Q: The target is an EF-hand domain-containing protein, possibly just one domain of it, and the binder is a 64-residue minibinder.

Target sequence: MIKGRLKNGFDIILQDEAVDDFEVFEALCDLEGDDADMKQILFIYRRLLGKEQYEALKAYLTEKDGRISLTEMMEILEEILGMSNETKNS

Starting binder: SEEEREELESKIWRLRVIILYLGLDENYLRRVGKATPRIIRFLERMMRRLEKKVAELKKKLAEA

The predicted pose of the binder on its target:
Amino acid sequence: MIKGRLKNGFDIILQDEAVDDFEVFEALCDLEGDDADMKQILFIYRRLLGKEQYEALKAYLTEKDGRISLTEMMEILEEILGMSNETKNS
Amino acid sequence: SEEEREELESKIWRLRVIILYLGLDENYLRRVGKATPRIIRFLERMMRRLEKKVAELKKKLAEA
Repeated sequence: MIKGRLKNGFDIILQDEAVDDFEVFEALCDLEGDDADMKQILFIYRRLLGKEQYEALKAYLTEKDGRISLTEMMEILEEILGMSNETKNS
Repeated sequence: SEEEREELESKIWRLRVIILYLGLDENYLRRVGKATPRIIRFLERMMRRLEKKVAELKKKLAEA
């Protein structure tokens, strides 16, 4: 279990099952292609966060900003994936 | 072209997402004691390949 806090103040918990996950890896390989299906991004969000946290994150953004920015969601994915690297200071 | 620029930016972002996940996976495997040399070499080789692609795409973006 990996815990982190996004820049916007939202707390995230990544389950070990979402890390080292072949289904996530398969979706990522699809993203490498020129014909990538953006629905794979949605799958990755849901797989990493679980349905409950994913919906809670969207609700949090809606409450704070009145909308869900595509740019902010993209930045949030980068923050989520970089959380375990925060414990290494080099 | 503007369409070419948008496609390059999208691909760069997607590749960065992949690179980040591979790093997360490597860190996890090391923490739980499952980081065999074979798996680590696979992950790092993929990360290096993708980083080269990102660098190449950034050059193309500068031209577009």

How does the binder sit?

A: Its first helix does most of the work. Binder W13, V17, I18, L20 and Y21 lie along a largely hydrophobic target surface that includes L28, M74, L77 and L81. Binder K11, R16, R49 and K53 form salt bridges with the target's D34, E78 and E32, while the second helix covers target F25 with F42 and M46. All structures and outcomes here are a model's predictions, not measurements.

Q: Take this design as the template, the best so far. Is the D25→E variant predicted to outperform it?

A: No, predicted performance is on par. Binder D25, in the first helix, lies against target D20, putting two negative charges together. Glutamate is longer but keeps both the contact and the likely repulsion. The template stays.

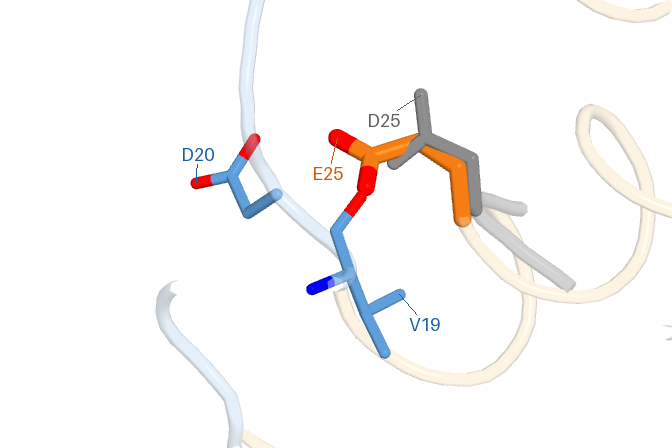
Binder D25→E near target V19 and D20, with the old side chain gray, the new one orange and target residues blue. The close-ups each come from a single predicted structure, whose polar contacts are dashed; the text goes by what most predictions agree on, which may be fewer bonds.

Q: Does N27→L improve or worsen predicted binding?

A: It worsens it. Binder N27 hydrogen bonds to N85 in a target loop, which a leucine side chain cannot do. Losing that bond may be the cost, but the variant has no reliable pose to inspect. N27 stays.

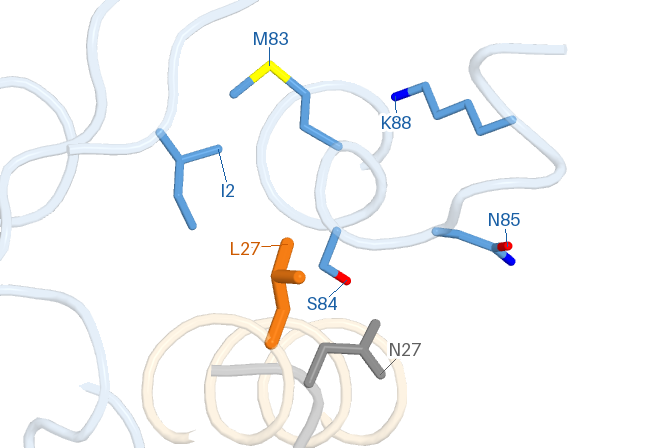
Binder N27→L near target M83, S84 and N85.

Q: Are R16→Q and Y21→L together expected to increase affinity?

A: No, a large decrease is expected. Binder R16 forms a salt bridge with target E78. Binder Y21 rests against target V24, L28 and L81 and hydrogen bonds to the backbone of A18, D20 and D21. The mutations remove a charge and a hydroxyl-bearing ring, but the model cannot place the variant with confidence, and this pair alone cannot say which loss matters. Neither is kept.

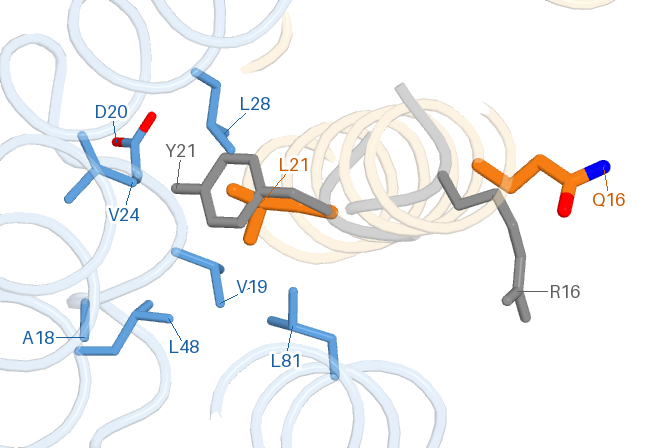
Binder Y21→L and R16→Q, with target residues including V19, D20, V24, L28 and L81.

Q: Does W13→F help or hurt?

A: It hurts predicted binding and is dropped. Binder W13 nestles against target I41, M74 and L77 and hydrogen bonds to E78. Phenylalanine is smaller and lacks the ring NH, so it may fill the site less well and cannot donate that bond. Its actual placement is uncertain.

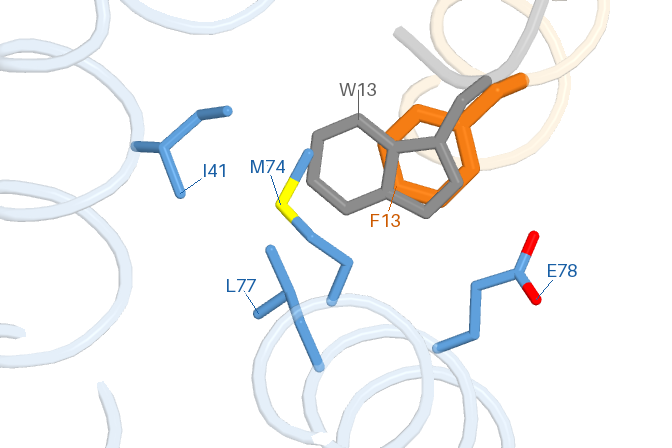
Binder W13→F near target I41, M74, L77 and E78.

Q: Suppose V17→L were present. Would the design become a poorer binder?

A: No, a better one is predicted. Binder V17 touches only target L77, whereas leucine reaches L28, E78 and L81. The extra carbon probably fills the hydrophobic space between these target helices more fully. Nearby, binder K11 switches its salt bridge from target D34 to E32, and binder R49 loses its own to E32. This variant becomes the template.

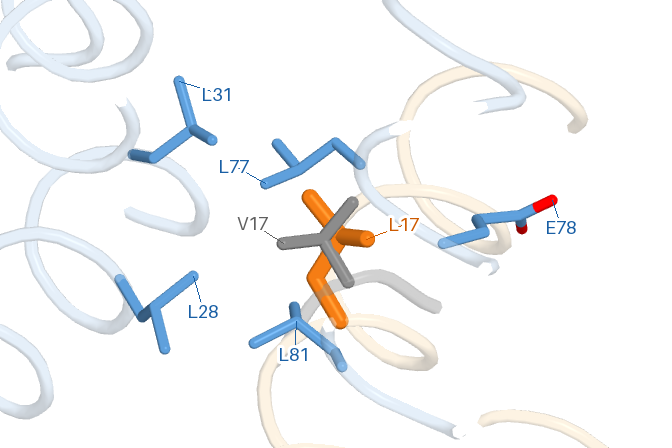
Binder V17→L among target L28, L31, L77, E78 and L81.

Q: Does S10→F make the binder less effective?

A: Yes, less effective in the prediction. Binder S10 has no consistent target contact, and phenylalanine only grazes target M74. Binder K11 and R14 also lose polar bonds to target E32, although binder K53 gains one. The ring may unsettle its neighbors while burying little of itself. S10 stays.

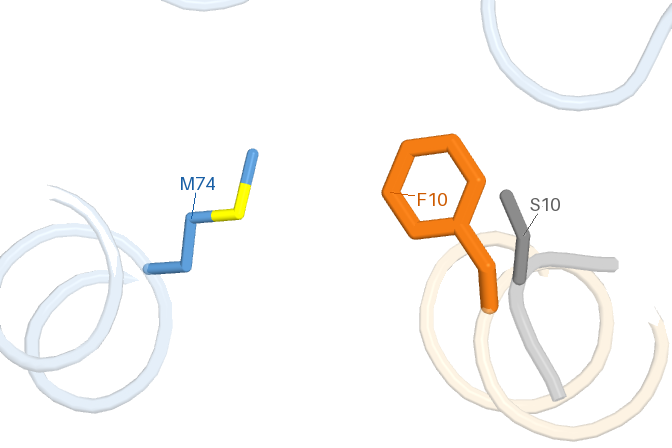
Binder S10→F near target M74.

Q: Is it fair to say that Y21→L alone outperforms the template?

A: No, it is predicted to underperform badly, with no dependable pose. In the template, binder Y21 contacts target V19, V24, F25, L28 and L81 and hydrogen bonds to the backbone from A18 to D21. Leucine presumably lacks both the reach and the polar tip for this. That could account for the earlier double mutation's result, leaving the effect of R16→Q unknown. Y21 stays.

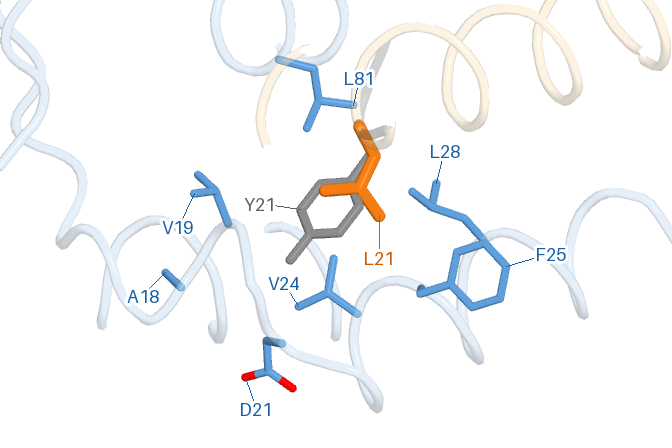
Binder Y21→L among target V19, D21, V24, F25, L28 and L81.

Q: Can you tell me whether D25→L improves or worsens binding?

A: It improves predicted binding. Leucine keeps the contact with target D20, removes the like charge and adds contact with target V19. Since glutamate made little difference here, the gain plausibly comes from replacing an acid with a nonpolar side chain. Binder K11 also returns to target D34. This is the new template.

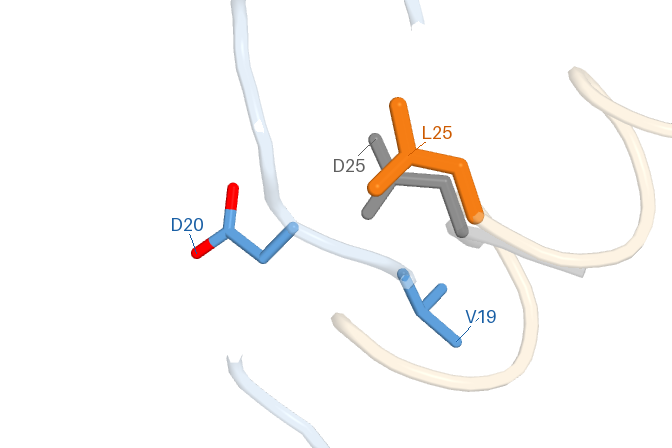
Binder D25→L beside target V19 and D20.

Q: Is V32→R expected to raise affinity?

A: No, essentially no change is expected. Binder V32, late in the first helix, has no lasting target contact. Arginine forms a salt bridge with target D16, and binder K34 gains one with target D20, while binder L25 loses touch with D20. Exposed charge pairs compete with water, which may explain the lack of benefit. The template is unchanged.

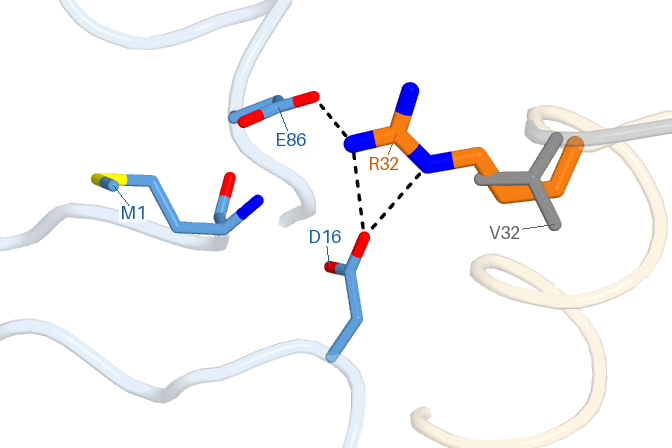
Binder V32→R near target M1, D16 and E86.

Q: Does L24→A help or hurt?

A: It hurts, by the model's estimate. Binder L24 fits against target I2, V19 and L81. Alanine loses all three, instead touching target S84 and making a backbone hydrogen bond to N85. Binder Y21 also loses target L81. The new polar contacts apparently cannot replace the hydrophobic packing, so L24 stays.

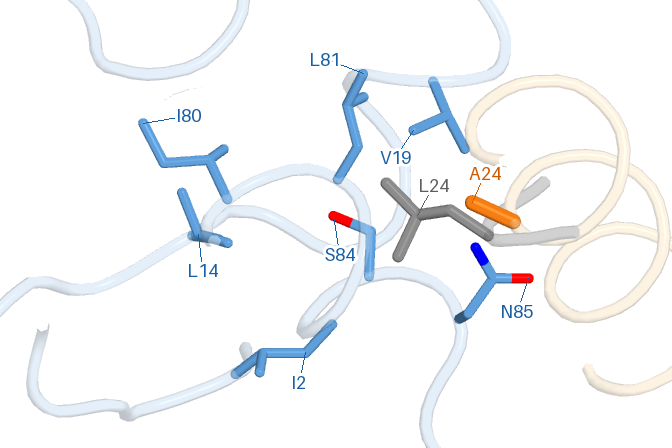
Binder L24→A near target I2, V19, L81, S84 and N85.

Q: Suppose Y28→V and V32→R were both present. Would binding be poorer?

A: No, it is predicted to be better. Binder Y28 lies across target D16, V19 and D20, and valine keeps the first two. Binder R32 now rests against target D16, while binder R31 gains a salt bridge to it and binder Y21 gains contact with target V19. The smaller residue may let this end of the helix settle. V32→R alone was neutral, so the gain needs Y28→V, though whether it also needs the arginine is untested. Both enter the template.

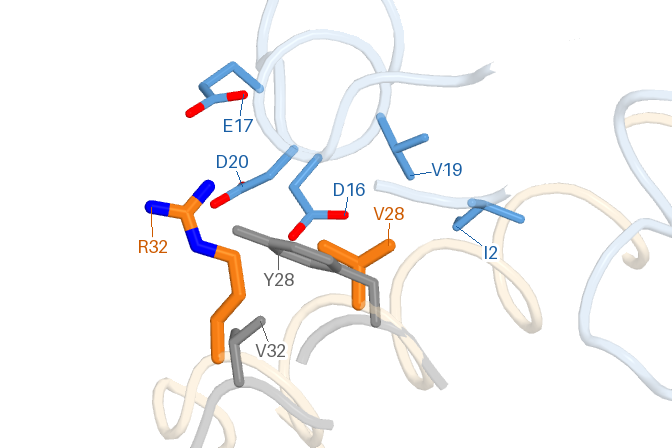
Binder Y28→V and V32→R near target D16, E17, V19 and D20.

Q: Do R32→Y and R49→K together make the binder less effective?

A: Yes, far less effective in the prediction. At binder position 32, tyrosine still touches target D16 but offers no positive charge. In the second helix, the shorter K49 fails to keep R49's salt bridge with target E32. Either change could matter, and since that bridge also vanished in the favorable V17→L variant, its loss is not an obvious full explanation. Both arginines stay.

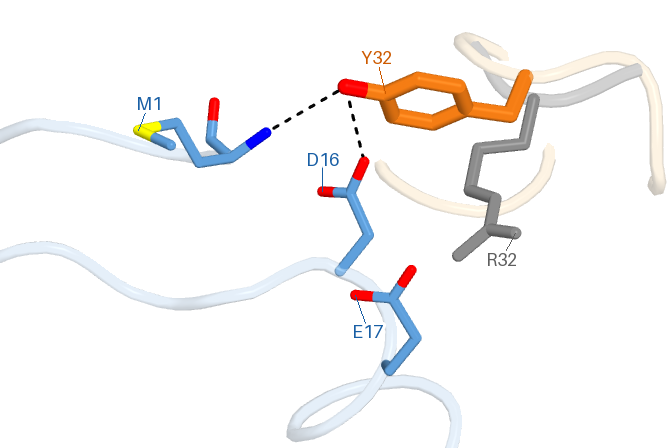
Binder R32→Y near target M1, D16 and E17.

Q: Would the L25→A variant outperform the template?

A: No, it is predicted to underperform. Binder L25 covers target V19 and D20, while alanine only brushes V19. Both are uncharged, so leucine's bulk seems to contribute beyond simply removing the original acid. L25 stays.

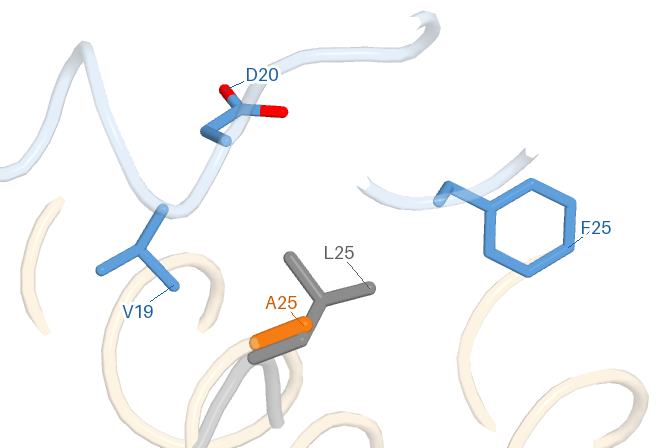
Binder L25→A near target V19, D20 and F25.

Q: Does L15→K improve or worsen binding?

A: It greatly worsens predicted binding. Binder L15 leans on target E32, and lysine keeps that contact and adds a salt bridge. However, binder K11 loses its bonds to target D34 and the E32 backbone, and binder I18 loses target L31. Another positive charge may disturb an already basic stretch of the binder, though the contacts do not clearly explain so large a drop. L15 stays.

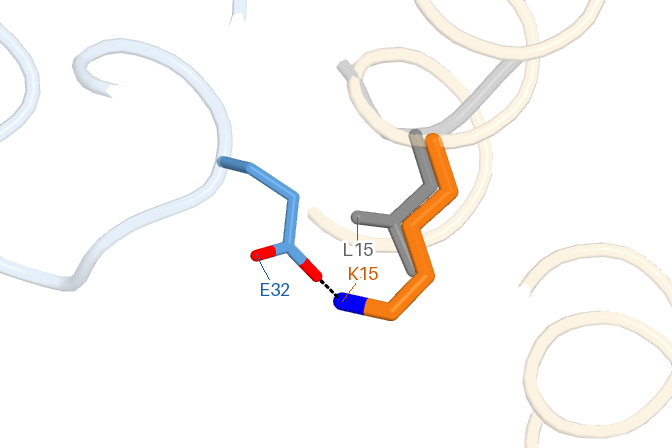
Binder L15→K beside target E32.

Q: Are L17→Q and L25→K expected to increase affinity?

A: No, a large decrease is expected. Glutamine at binder position 17 keeps target E78 but loses L81. Lysine at binder position 25 trades nonpolar contact with target V19 and D20 for a salt bridge to D20. Both put polar groups where leucine was favored, so the cost cannot be assigned to either. The leucines stay.

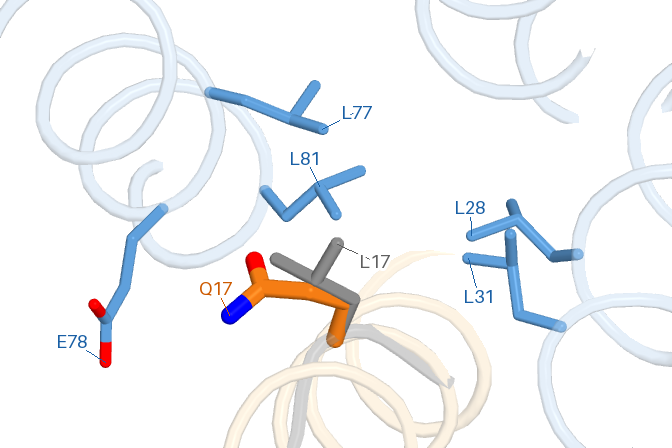
Binder L17→Q among target L28, L31, L77, E78 and L81.

Q: Do Y21→M and V28→Y help or hurt?

A: They hurt predicted binding greatly. Binder M21 keeps target V19, V24, L28 and L81, but loses F25 and the hydrogen bond to the V19 backbone. The restored binder Y28 regains target D20, while binder L25 and R32 lose their contacts in that area. Earlier variants suggest that both mutations could contribute, and neither is kept.

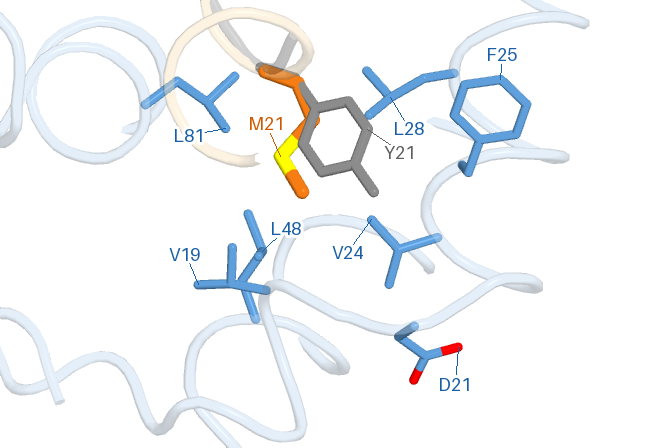
Binder Y21→M among target V19, V24, F25, L28 and L81.

Q: Which design is best overall?

A: The one carrying V17→L, D25→L, Y28→V and V32→R. It is predicted to bind far better than the start, with a confidently modelled interface.

Final binder: SEEEREELESKIWRLRLIILYLGLLENVLRRRGKATPRIIRFLERMMRRLEKKVAELKKKLAEA

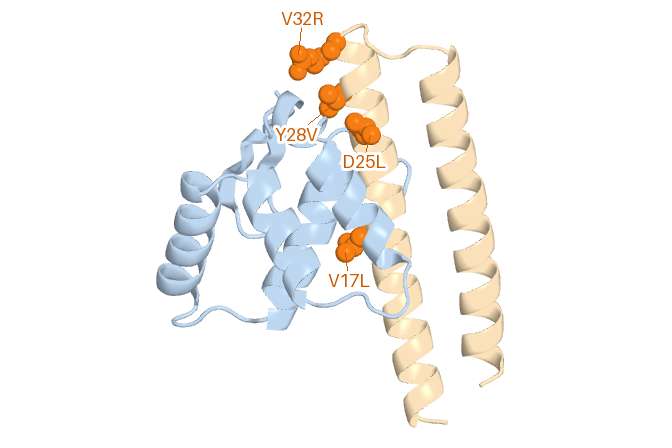
The whole final complex, with the target pale blue, the binder pale orange and side chains that differ from the start as orange spheres.

Q: What does this target want from a binder?

A: The predictions favor a helix with a well-filled hydrophobic face. Binder position 21 prefers tyrosine, which combines broad contact around target V24, F25 and L28 with a backbone hydrogen bond. Position 13 prefers tryptophan against target I41 and M74. Leucines suit binder positions 17, 24 and 25, together covering target I2, V19 and L81, and position 15 beside target E32.

Toward the helix's end, the predictions favor binder N27 facing target N85, and a compact V28 paired with R32 near target D16. Binder K11, R16, R31, K34 and R49 meet the surrounding acids, though their individual worth is untested.

They argue against shrinking the large hydrophobic anchors, placing an acid at binder position 25 next to target D20, adding a bulky ring at position 10, or giving up a well-seated leucine for a salt bridge.